# A nanobody against a formylglycine-generating enzyme family protein

The starting design was a 121-residue nanobody (VHH) modelled against a formylglycine-generating enzyme family protein from a Dehalococcoidia bacterium.

Target sequence: MDALPQPDMVGLEGGVLLMGCERGRPDEQPVHRVEIAPFRVAVAPVINAQFEPFLATGHEAPRFWDDERFNAADQPVVGVSWFDAVAYCEWLAAETGVPYRLPTESEREYASLGGLVDADWPWPGERWQGHPVADRIAAADRPHPPPPECANGYGLRCMAENVHEWCFDWYHPDAYGDPGAGEREPAERARKVSRGGSWRHSVKFTRLTARASLAPERRYNDFGFRLYADA

Starting binder: QVQLVESGGGSVQAGGSLRLSCAASGYDFGFYIMAWFRQAPGKGDERVAVIIPFSGATNYADSVKGRFTISQDNAKNTVYLQMNSLKPEDTALYYCASRDFFSYKRNYYNWGQGTQVTVSS

The predicted pose of the binder on its target:
């Protein structure tokens, strides 16, 4: 009897996050305090081998499932909408008893810092130029297997590259001044938050505090997700 | 406001079948995770089946796998539990519950009153 593939998880204690960046774009401001409860987070994005058993339930395959650039077993799954990601989390939680979910945006930012303070990238230091992650992205034409050597201080791989990662929150450009905004669907052009970078973008644009978004039904070749769980 | 009403319970001999229905009002099923729970005498609640919206994926408790089937009819806003090969240990109060697909929270918020199933040997 084969067990379902599940990711390696790290337990994070939480605490107070100073969320945002005063040097950043307007939607990263103001810097504000968020209380982060303990949670677990997968060390890497969900890969195709982990997603594949979900398709046996009859769920529609990811958009690029038949495309050889995107369908290797150890690549992050892409071509998944926000709905696909949440449905996978719910199914896997039901099958395993682990309370898998997508993160809040604040949990994602906390995890991405890896214990660094006031950092732009998940590695120590002040530069992205010449970093191995930046070199890998410059050469990339597809998502890559998550390499262990680029883990941040919490052991989390690919926090600023590889694939954009869906978060649970609705995107609001003024959310940091409006507690609870992420739980409220915008009246127009509703989009879900995404964080991290992708194989398609220079790391200079994917700082840890940078916010992005996409319409939840879209299934792009550089959008995937990472499993979180309640502690 | 969501309201859930179960029907279809009753008494049946072991080996028989029953089909439970859960009619919902006040919302569109396509945005809710729907589940059937049961409470047997002297035991806590057991989630016997769940169906995930958008996907249609299902999950079953080991005790009912292969015998029970959850399904939904979005046009009728109704969730069903087909129960085959019933055993005396399936005797319980059966009730449906829902929670919001768009919520981080995993607590089921809407509960029906339940329908009794009694299986005699």
């Amino acid at each position: 009897m084969d067990a379902l593939p599940q990711p390696d998880m790290v337990g994070l204690e939480g605490g107070v996050l100073l969320m945002g960046c005063e040097r950043g774009r307007p939607d990263e401001q103001p810097v504000h305090r968020v209380e982060i409860a303990p949670f677990r987070v997968a060390v890497a994005p969900v890969i195709n081998a982990q997603f594949e058993p979900f398709l046996a339930t009859g769920h529609e395959a990811p958009r690029f499932w038949d495309d050889e650039r995107f369908n290797a077993a150890d690549q992050p799954v892409v071509g998944v909408s926000w709905f696909d990601a949440v449905a996978y989390c719910e199914w896997l939680a039901a099958e395993t008893g682990v309370p898998y979910r997508l993160p809040t945006e604040s949990e994602r930012e906390y995890a991405s810092l890896g214990g660094l303070v006031d950092a732009d990238w998940p590695w120590p230091g002040e530069r992205w130029q010449g970093h191995p992650v930046a070199d890998r992205i410059a050469a990339a034409d597809r998502p890559h297997p998550p390499p262990p050597e680029c883990a941040n201080g919490y052991g989390l791989r690919c926090m600023a590259e590889n694939v954009h990662e869906w978060c649970f929150d609705w995107y609001h450009p003024d959310a940091y001044g409006d507690p609870g905004a992420g739980e409220r669907e915008p009246a127009e052009r509703a989009r879900k938050v995404s964080r991290g970078g992708s194989w398609r973008h220079s790391v200079k644009f994917t700082r840890l505090t940078a916010r992005a978004s996409l319409a939840p039904e879209r299934r792009y070749n550089d959008f995937g997700f990472r499993l979180y769980a309640d502690a | 406001q969501v309201q859930l009403v179960e029907s279809g319970g009753g008494s049946v001999q072991a080996g028989g079948s029953l089909r439970l229905s859960c009619a919902a009002s006040g919302y569109d099923f396509g945005f809710y995770i729907m589940a059937w729970f049961r409470q047997a005498p002297g035991k806590g609640d057991e989630r016997v089946a769940v169906i995930i919206p958008f996907s249609g994926a299902t999950n079953y408790a080991d005790s009912v796998k292969g015998r029970f089937t959850i399904s939904q009819d979005n046009a009728k806003n109704t969730v069903y539990l087909q129960m085959n090969s019933l055993k005396p240990e399936d005797t319980a109060l059966y009730y449906c519950a829902s929670r919001d697909f768009f919520s981080y929270k995993r607590n089921y918020y809407n509960w029906g009153q339940g329908t009794q199933v009694t299986v005699s040997s």

All structures, and all verdicts on binding, were computed rather than measured. Numbering runs sequentially along each chain and follows no antibody scheme.

The binder sat across the target's helical stretch from Trp82 to Glu95. Its CDR2 loop covered target Ala87, Trp91 and Ala94 and reached His59. In CDR3, Phe101 and Phe102 lay against target Trp82 and Phe83, while Arg99 and Arg106 formed salt bridges with target Glu90. Each variant was made from, and compared with, the best design so far, called the reference.

## CDR1 and CDR3 along the helix

The first variant was Gly30Lys+Phe101Ile. Binder Gly30 had no lasting contact, whereas Phe101 rested on target Trp82, Phe83, Val86 and Ala87. With these replacements, predicted binding improved, and the variant became the reference. Lys30 found no steady partner and Ile101 kept only Phe83, but binder Phe31, Phe102 and Arg106 gained contacts with target Phe83, Lys192 and Arg101, respectively. A smaller side chain may have let the loops settle, although neither replacement can be credited alone.

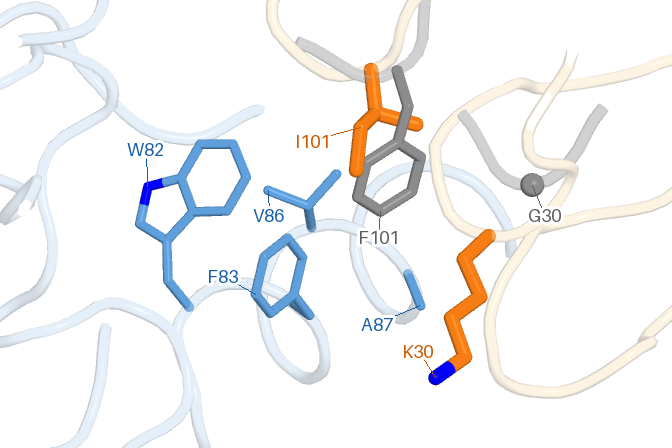
Gly30Lys+Phe101Ile, with old side chains in gray, new ones in orange, and target Trp82, Phe83, Val86 and Ala87 in blue. In every panel, a dashed line is a polar contact in that particular model; a bond that most other predictions lack is treated as absent in the text.

Ile33Thr+Arg106Tyr altered two partners of target Glu90: Ile33 lay against it, and Arg106 paired with its charge while touching target Arg101. Relative to the reference, computed binding deteriorated sharply. Thr33 hydrogen-bonded to Glu90, and Tyr106 only grazed target Asp230. The lost salt bridge was a plausible cause, inseparable here from the added polarity at position 33.

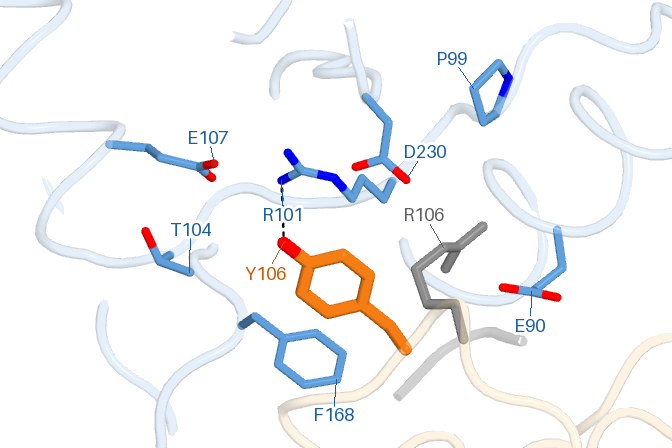
Arg106Tyr, with target residues including Glu90, Arg101 and Asp230.

## Around target Phe83 and Ala87

Phe54Tyr added a hydroxyl to a binder ring that leaned on target Phe83. In the prediction, this was a non-event for binding, and the reference stood. Tyrosine kept the same contact, suggesting that the hydroxyl neither helped nor intruded.

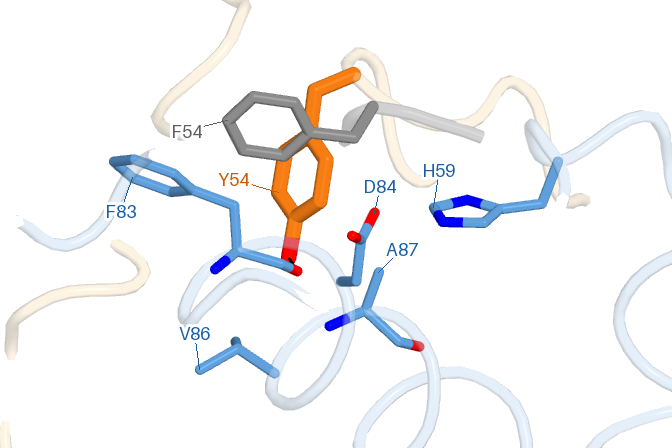
Phe54Tyr beside target His59, Phe83, Asp84, Val86 and Ala87.

Pro53Asp replaced a binder proline that only brushed target Ala87. Carrying it, the binder was essentially unchanged in modelled binding, and proline was retained. Asp53 made no persistent contact, and binder Ser55 stopped packing against target His59. Position 53 probably lay too far from the surface for the charge to matter.

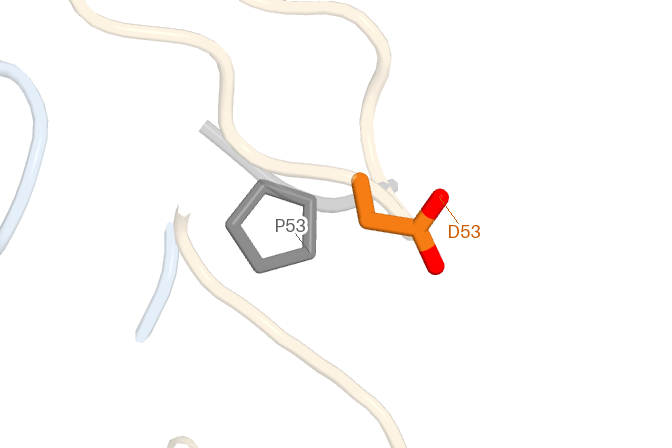
Pro53Asp, with no target residue near enough to be drawn.

Phe31Tyr+Tyr104Asp changed another partner of target Phe83, together with a tyrosine that lay against target Thr104, Phe168 and Glu183 and hydrogen-bonded to Asp169 and the Gly182 backbone. With this pair included, the binder was predicted to underperform the reference. Tyr31 still met Phe83, but Asp104 kept only Phe168 and placed its negative charge near Glu183. Lost packing and repulsion at position 104 seemed the likelier explanation.

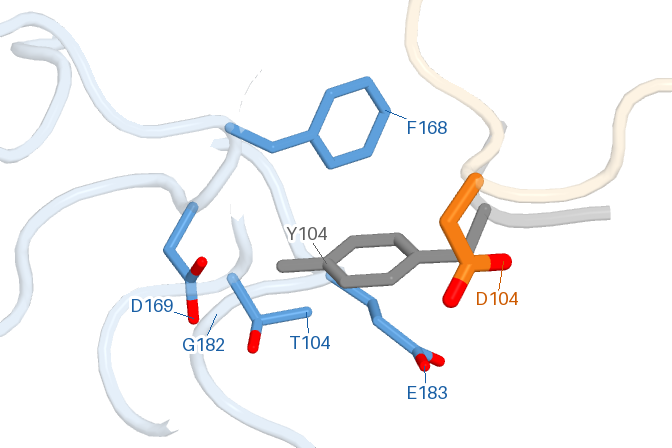
Tyr104Asp among target Thr104, Phe168, Asp169, Gly182 and Glu183.

## CDR2 and the surface near target Trp91

Ile52Arg replaced a binder side chain nestled against target Ala87, Glu90 and Trp91. Bearing it, the binder was expected to bind far less strongly. The variant could not be placed reliably on the target, so its contacts were unknown. A long, charged side chain may not have fitted this snug site.

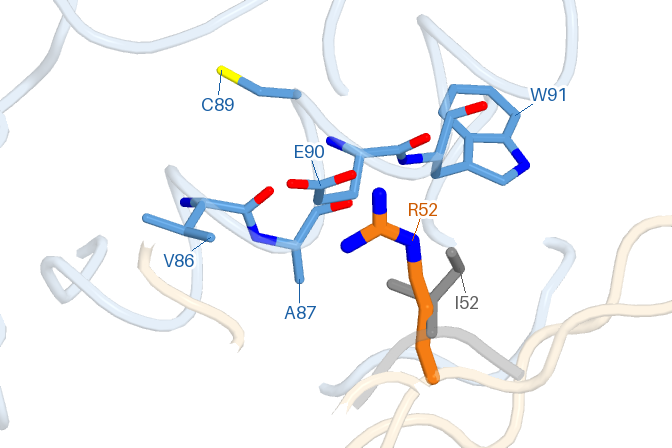
Ile52Arg laid onto the reference pose, with target Val86, Ala87, Cys89, Glu90 and Trp91.

Asn59Phe replaced a binder residue that touched target Ala94 and hydrogen-bonded to Glu95. With phenylalanine there, computed binding improved, and this variant became the reference. The ring lay against target Thr57, Trp91 and Ala94, and binder Thr58 formed a main-chain hydrogen bond with target Thr57. Binder Ile52 and Ala57 lost contact with target Glu90 and Thr57, respectively. Covering nonpolar surface and pairing the backbones apparently outweighed the losses.

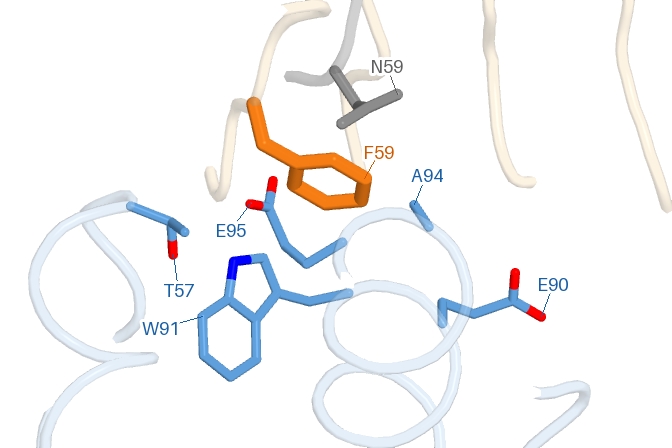
Asn59Phe with target Thr57, Glu90, Trp91, Ala94 and Glu95.

Ile33Arg+Phe59Thr exchanged that ring and the isoleucine beside target Glu90. Against the new reference, predicted binding fell steeply. Arg33 formed a salt bridge with Glu90, and Thr59 touched target Ala94 and hydrogen-bonded to Glu95, but its Trp91 contact and the neighboring main-chain bond were gone. Polar pairs must displace water to form, and these probably failed to repay the lost packing.

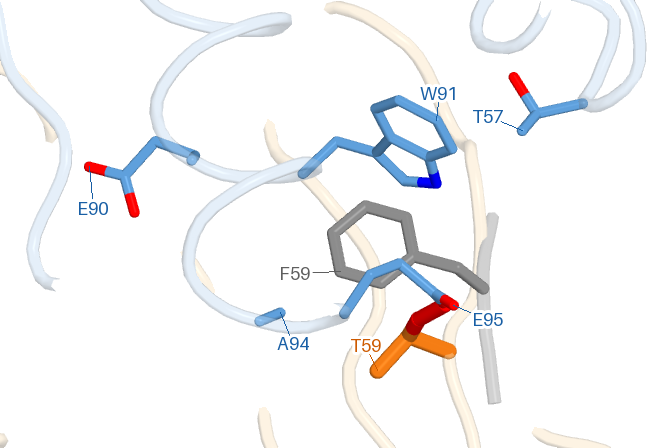
Phe59Thr with target Thr57, Glu90, Trp91, Ala94 and Glu95.

Ile52Thr shortened a binder side chain that now rested on target Ala87. As modelled, this was a loss for binding. Thr52 still reached Ala87, but binder Phe54 left it and Ser55 lost its hydrogen bond to target His59. A new salt bridge between binder Arg47 and target Glu90 evidently did not compensate. Together with the arginine result, this suggested that position 52 needed moderate, nonpolar bulk.

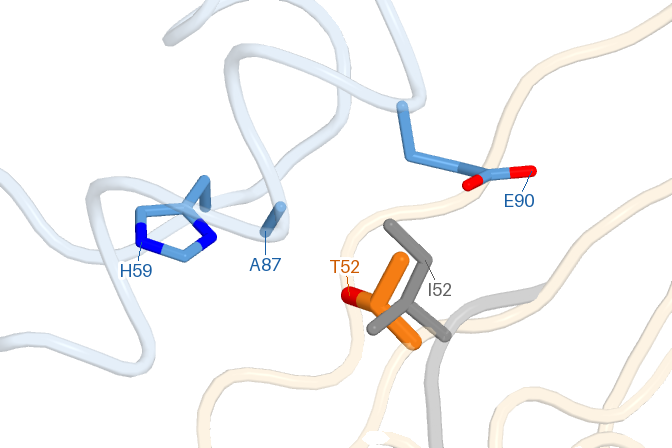
Ile52Thr near target His59, Ala87 and Glu90.

## The aromatic patch at target Trp82 and Phe83

In Phe54Ile+Asp100Ser, the binder's old phenylalanine touched target Phe83 and Ala87, while the aspartate had no steady partner. Carrying both replacements, the binder was improved in predicted binding and became the reference. Ile54 kept Phe83, and Ser100 remained unengaged. Binder Ile52 and Phe59 now met target Glu90, and framework Lys65 formed a salt bridge with target Glu95. A small reseating or the removal of a negative charge could have helped; the two replacements were not tested apart.

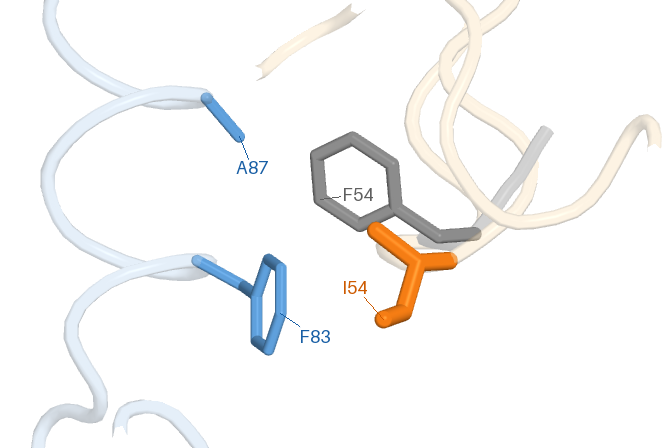
Phe54Ile beside target Phe83 and Ala87.

Ser55Thr+Ile101Ser altered a binder serine hydrogen-bonded to target His59 and an isoleucine that by now lay against target Trp82, Phe83 and Val86. With both included, the binder was expected to fall far short of the reference. Thr55 touched His59 and Phe83 without the hydrogen bond, Ser101 merely skimmed the surface, and binder Tyr104 lost its bond to target Asp169. Serine was probably too small and polar for the aromatic patch, though Thr55 may have contributed.

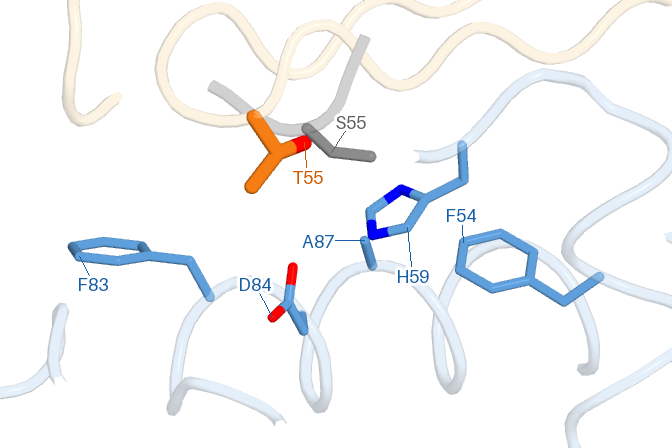
Ser55Thr with target Phe54, His59, Phe83, Asp84 and Ala87.

## Target Glu90 and the flanks of CDR3

Arg99Tyr+Tyr104Asn replaced the binder arginine paired with target Glu90 and the tyrosine spanning target Thr104, Phe168, Asp169 and Glu183. Bearing these replacements, the binder bound far less strongly in the computation. Tyr99 offered Glu90 packing and a hydrogen bond but no opposite charge, and Asn104 retained only Phe168. Either loss could have accounted for the result.

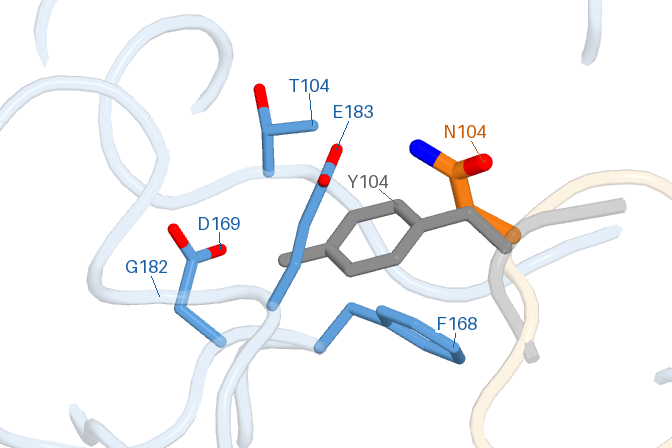
Tyr104Asn among target Thr104, Phe168, Asp169, Gly182 and Glu183.

Phe59Tyr+Arg99Trp changed the same arginine and the binder ring lying on target Glu90, Trp91 and Ala94. With this pair, predicted binding weakened greatly. Trp99 scarcely reached Glu90, and Tyr59 lay against target Ala94 and Glu95, away from Trp91. The missing salt bridge was again a likely cost, so tyrosine at position 59 could not be judged alone.

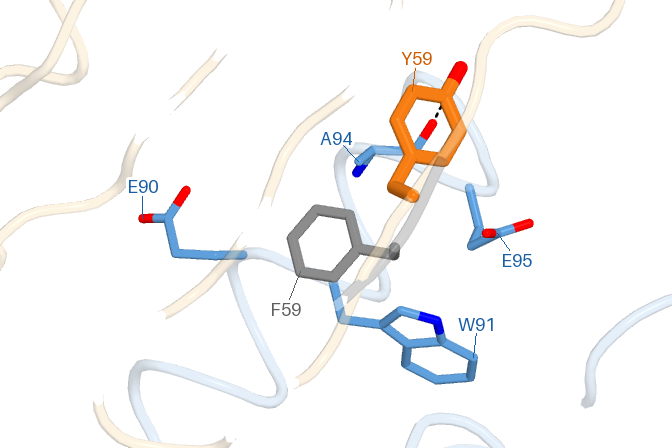
Phe59Tyr with target Glu90, Trp91, Ala94 and Glu95.

Ile33Val+Arg106His trimmed a neighbor of target Glu90 and replaced a binder arginine that now sat against the similarly charged target Arg101. Relative to the reference, modelled binding deteriorated severely. Val33 kept its contact, and His106 touched target Pro99 and hydrogen-bonded to the Tyr100 backbone. These local contacts did not explain the drop. Elsewhere, binder Lys65 and Tyr104 lost their polar links to target Glu95 and Asp169, perhaps reflecting a wider shift.

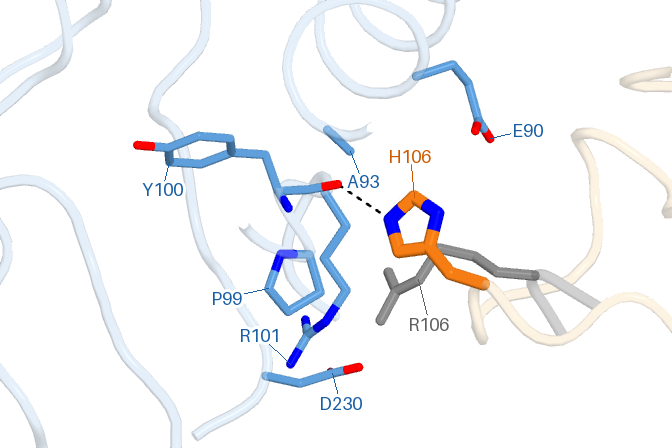
Arg106His with target residues including Glu90, Pro99, Tyr100 and Arg101.

## CDR2 beside target Ala94 and Glu95

Gly56Leu+Phe59Glu replaced a binder glycine that brushed target Thr57 and Gly58, along with the ring on Glu90, Trp91 and Ala94. By the prediction, this was a heavy loss for binding. Leu56 found no stable contact, Glu59 lay against target Ala94 and the like-charged Glu95, and binder Thr58 lost its main-chain bond. Repulsion and lost ring packing were likely costs, and leucine may also have strained the loop.

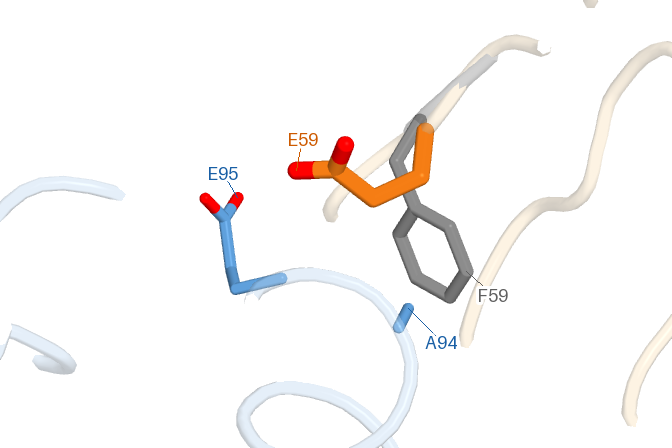
Phe59Glu near target Ala94 and Glu95, with the old binder laid onto the new pose.

Phe59Lys exchanged the same ring for a positively charged chain. Carrying it, the binder was greatly impaired in computed binding. Lys59 touched target Ala94 and formed a salt bridge with Glu95 but left Glu90 and Trp91, while binder Ile52 lost target Ala87 and Ser55 lost its bond to target His59. Even a complementary charge seemed a poor substitute for the ring.

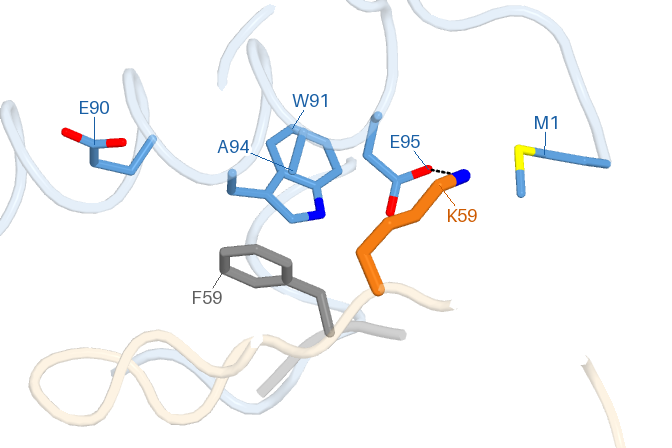
Phe59Lys with target Met1, Glu90, Trp91, Ala94 and Glu95.

## The interface as a whole

The best design carried Gly30Lys+Phe54Ile+Asn59Phe+Asp100Ser+Phe101Ile. It was predicted to bind far better than the start, with a confidently modelled interface.

Final binder: QVQLVESGGGSVQAGGSLRLSCAASGYDFKFYIMAWFRQAPGKGDERVAVIIPISGATFYADSVKGRFTISQDNAKNTVYLQMNSLKPEDTALYYCASRSIFSYKRNYYNWGQGTQVTVSS

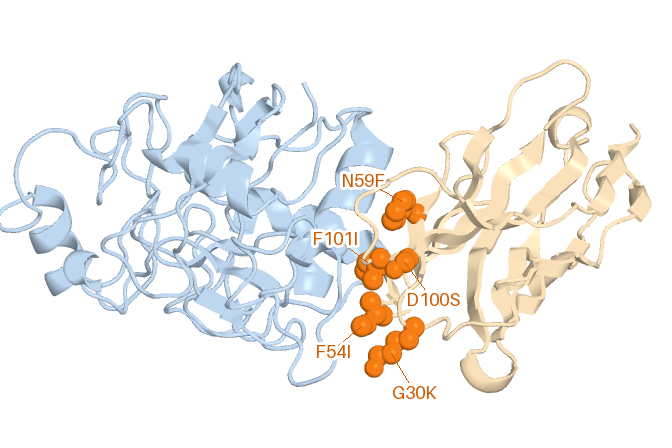
The final complex, with the target in pale blue, the binder in pale orange, and side chains that differ from the start as orange spheres.

The predictions favored nonpolar cover for the target's helical stretch. The clearest evidence, from single replacements, supported binder Phe59 over target Trp91 and Ala94, and binder Ile52 against target Ala87. Binder Phe31, Ile54, Ile101 and Phe102 covered the patch around target Phe83, with some latitude at position 54 and at neighboring position 53.

Less directly, paired replacements favored keeping binder Ile33 and positively charged Arg99 at target Glu90, Ser55 hydrogen-bonded to target His59, the ring and hydroxyl of Tyr104 at target Phe168 and Asp169, and arginine at binder position 106. The predictions argued against charged or small polar residues at binder positions 52 and 59, and probably against small polar residues at 101 and 104, aromatic substitutes for either CDR3 arginine, and acidic side chains beside target Glu95 or Glu183. A new hydrogen bond or salt bridge was generally not favored when it came at the expense of established packing.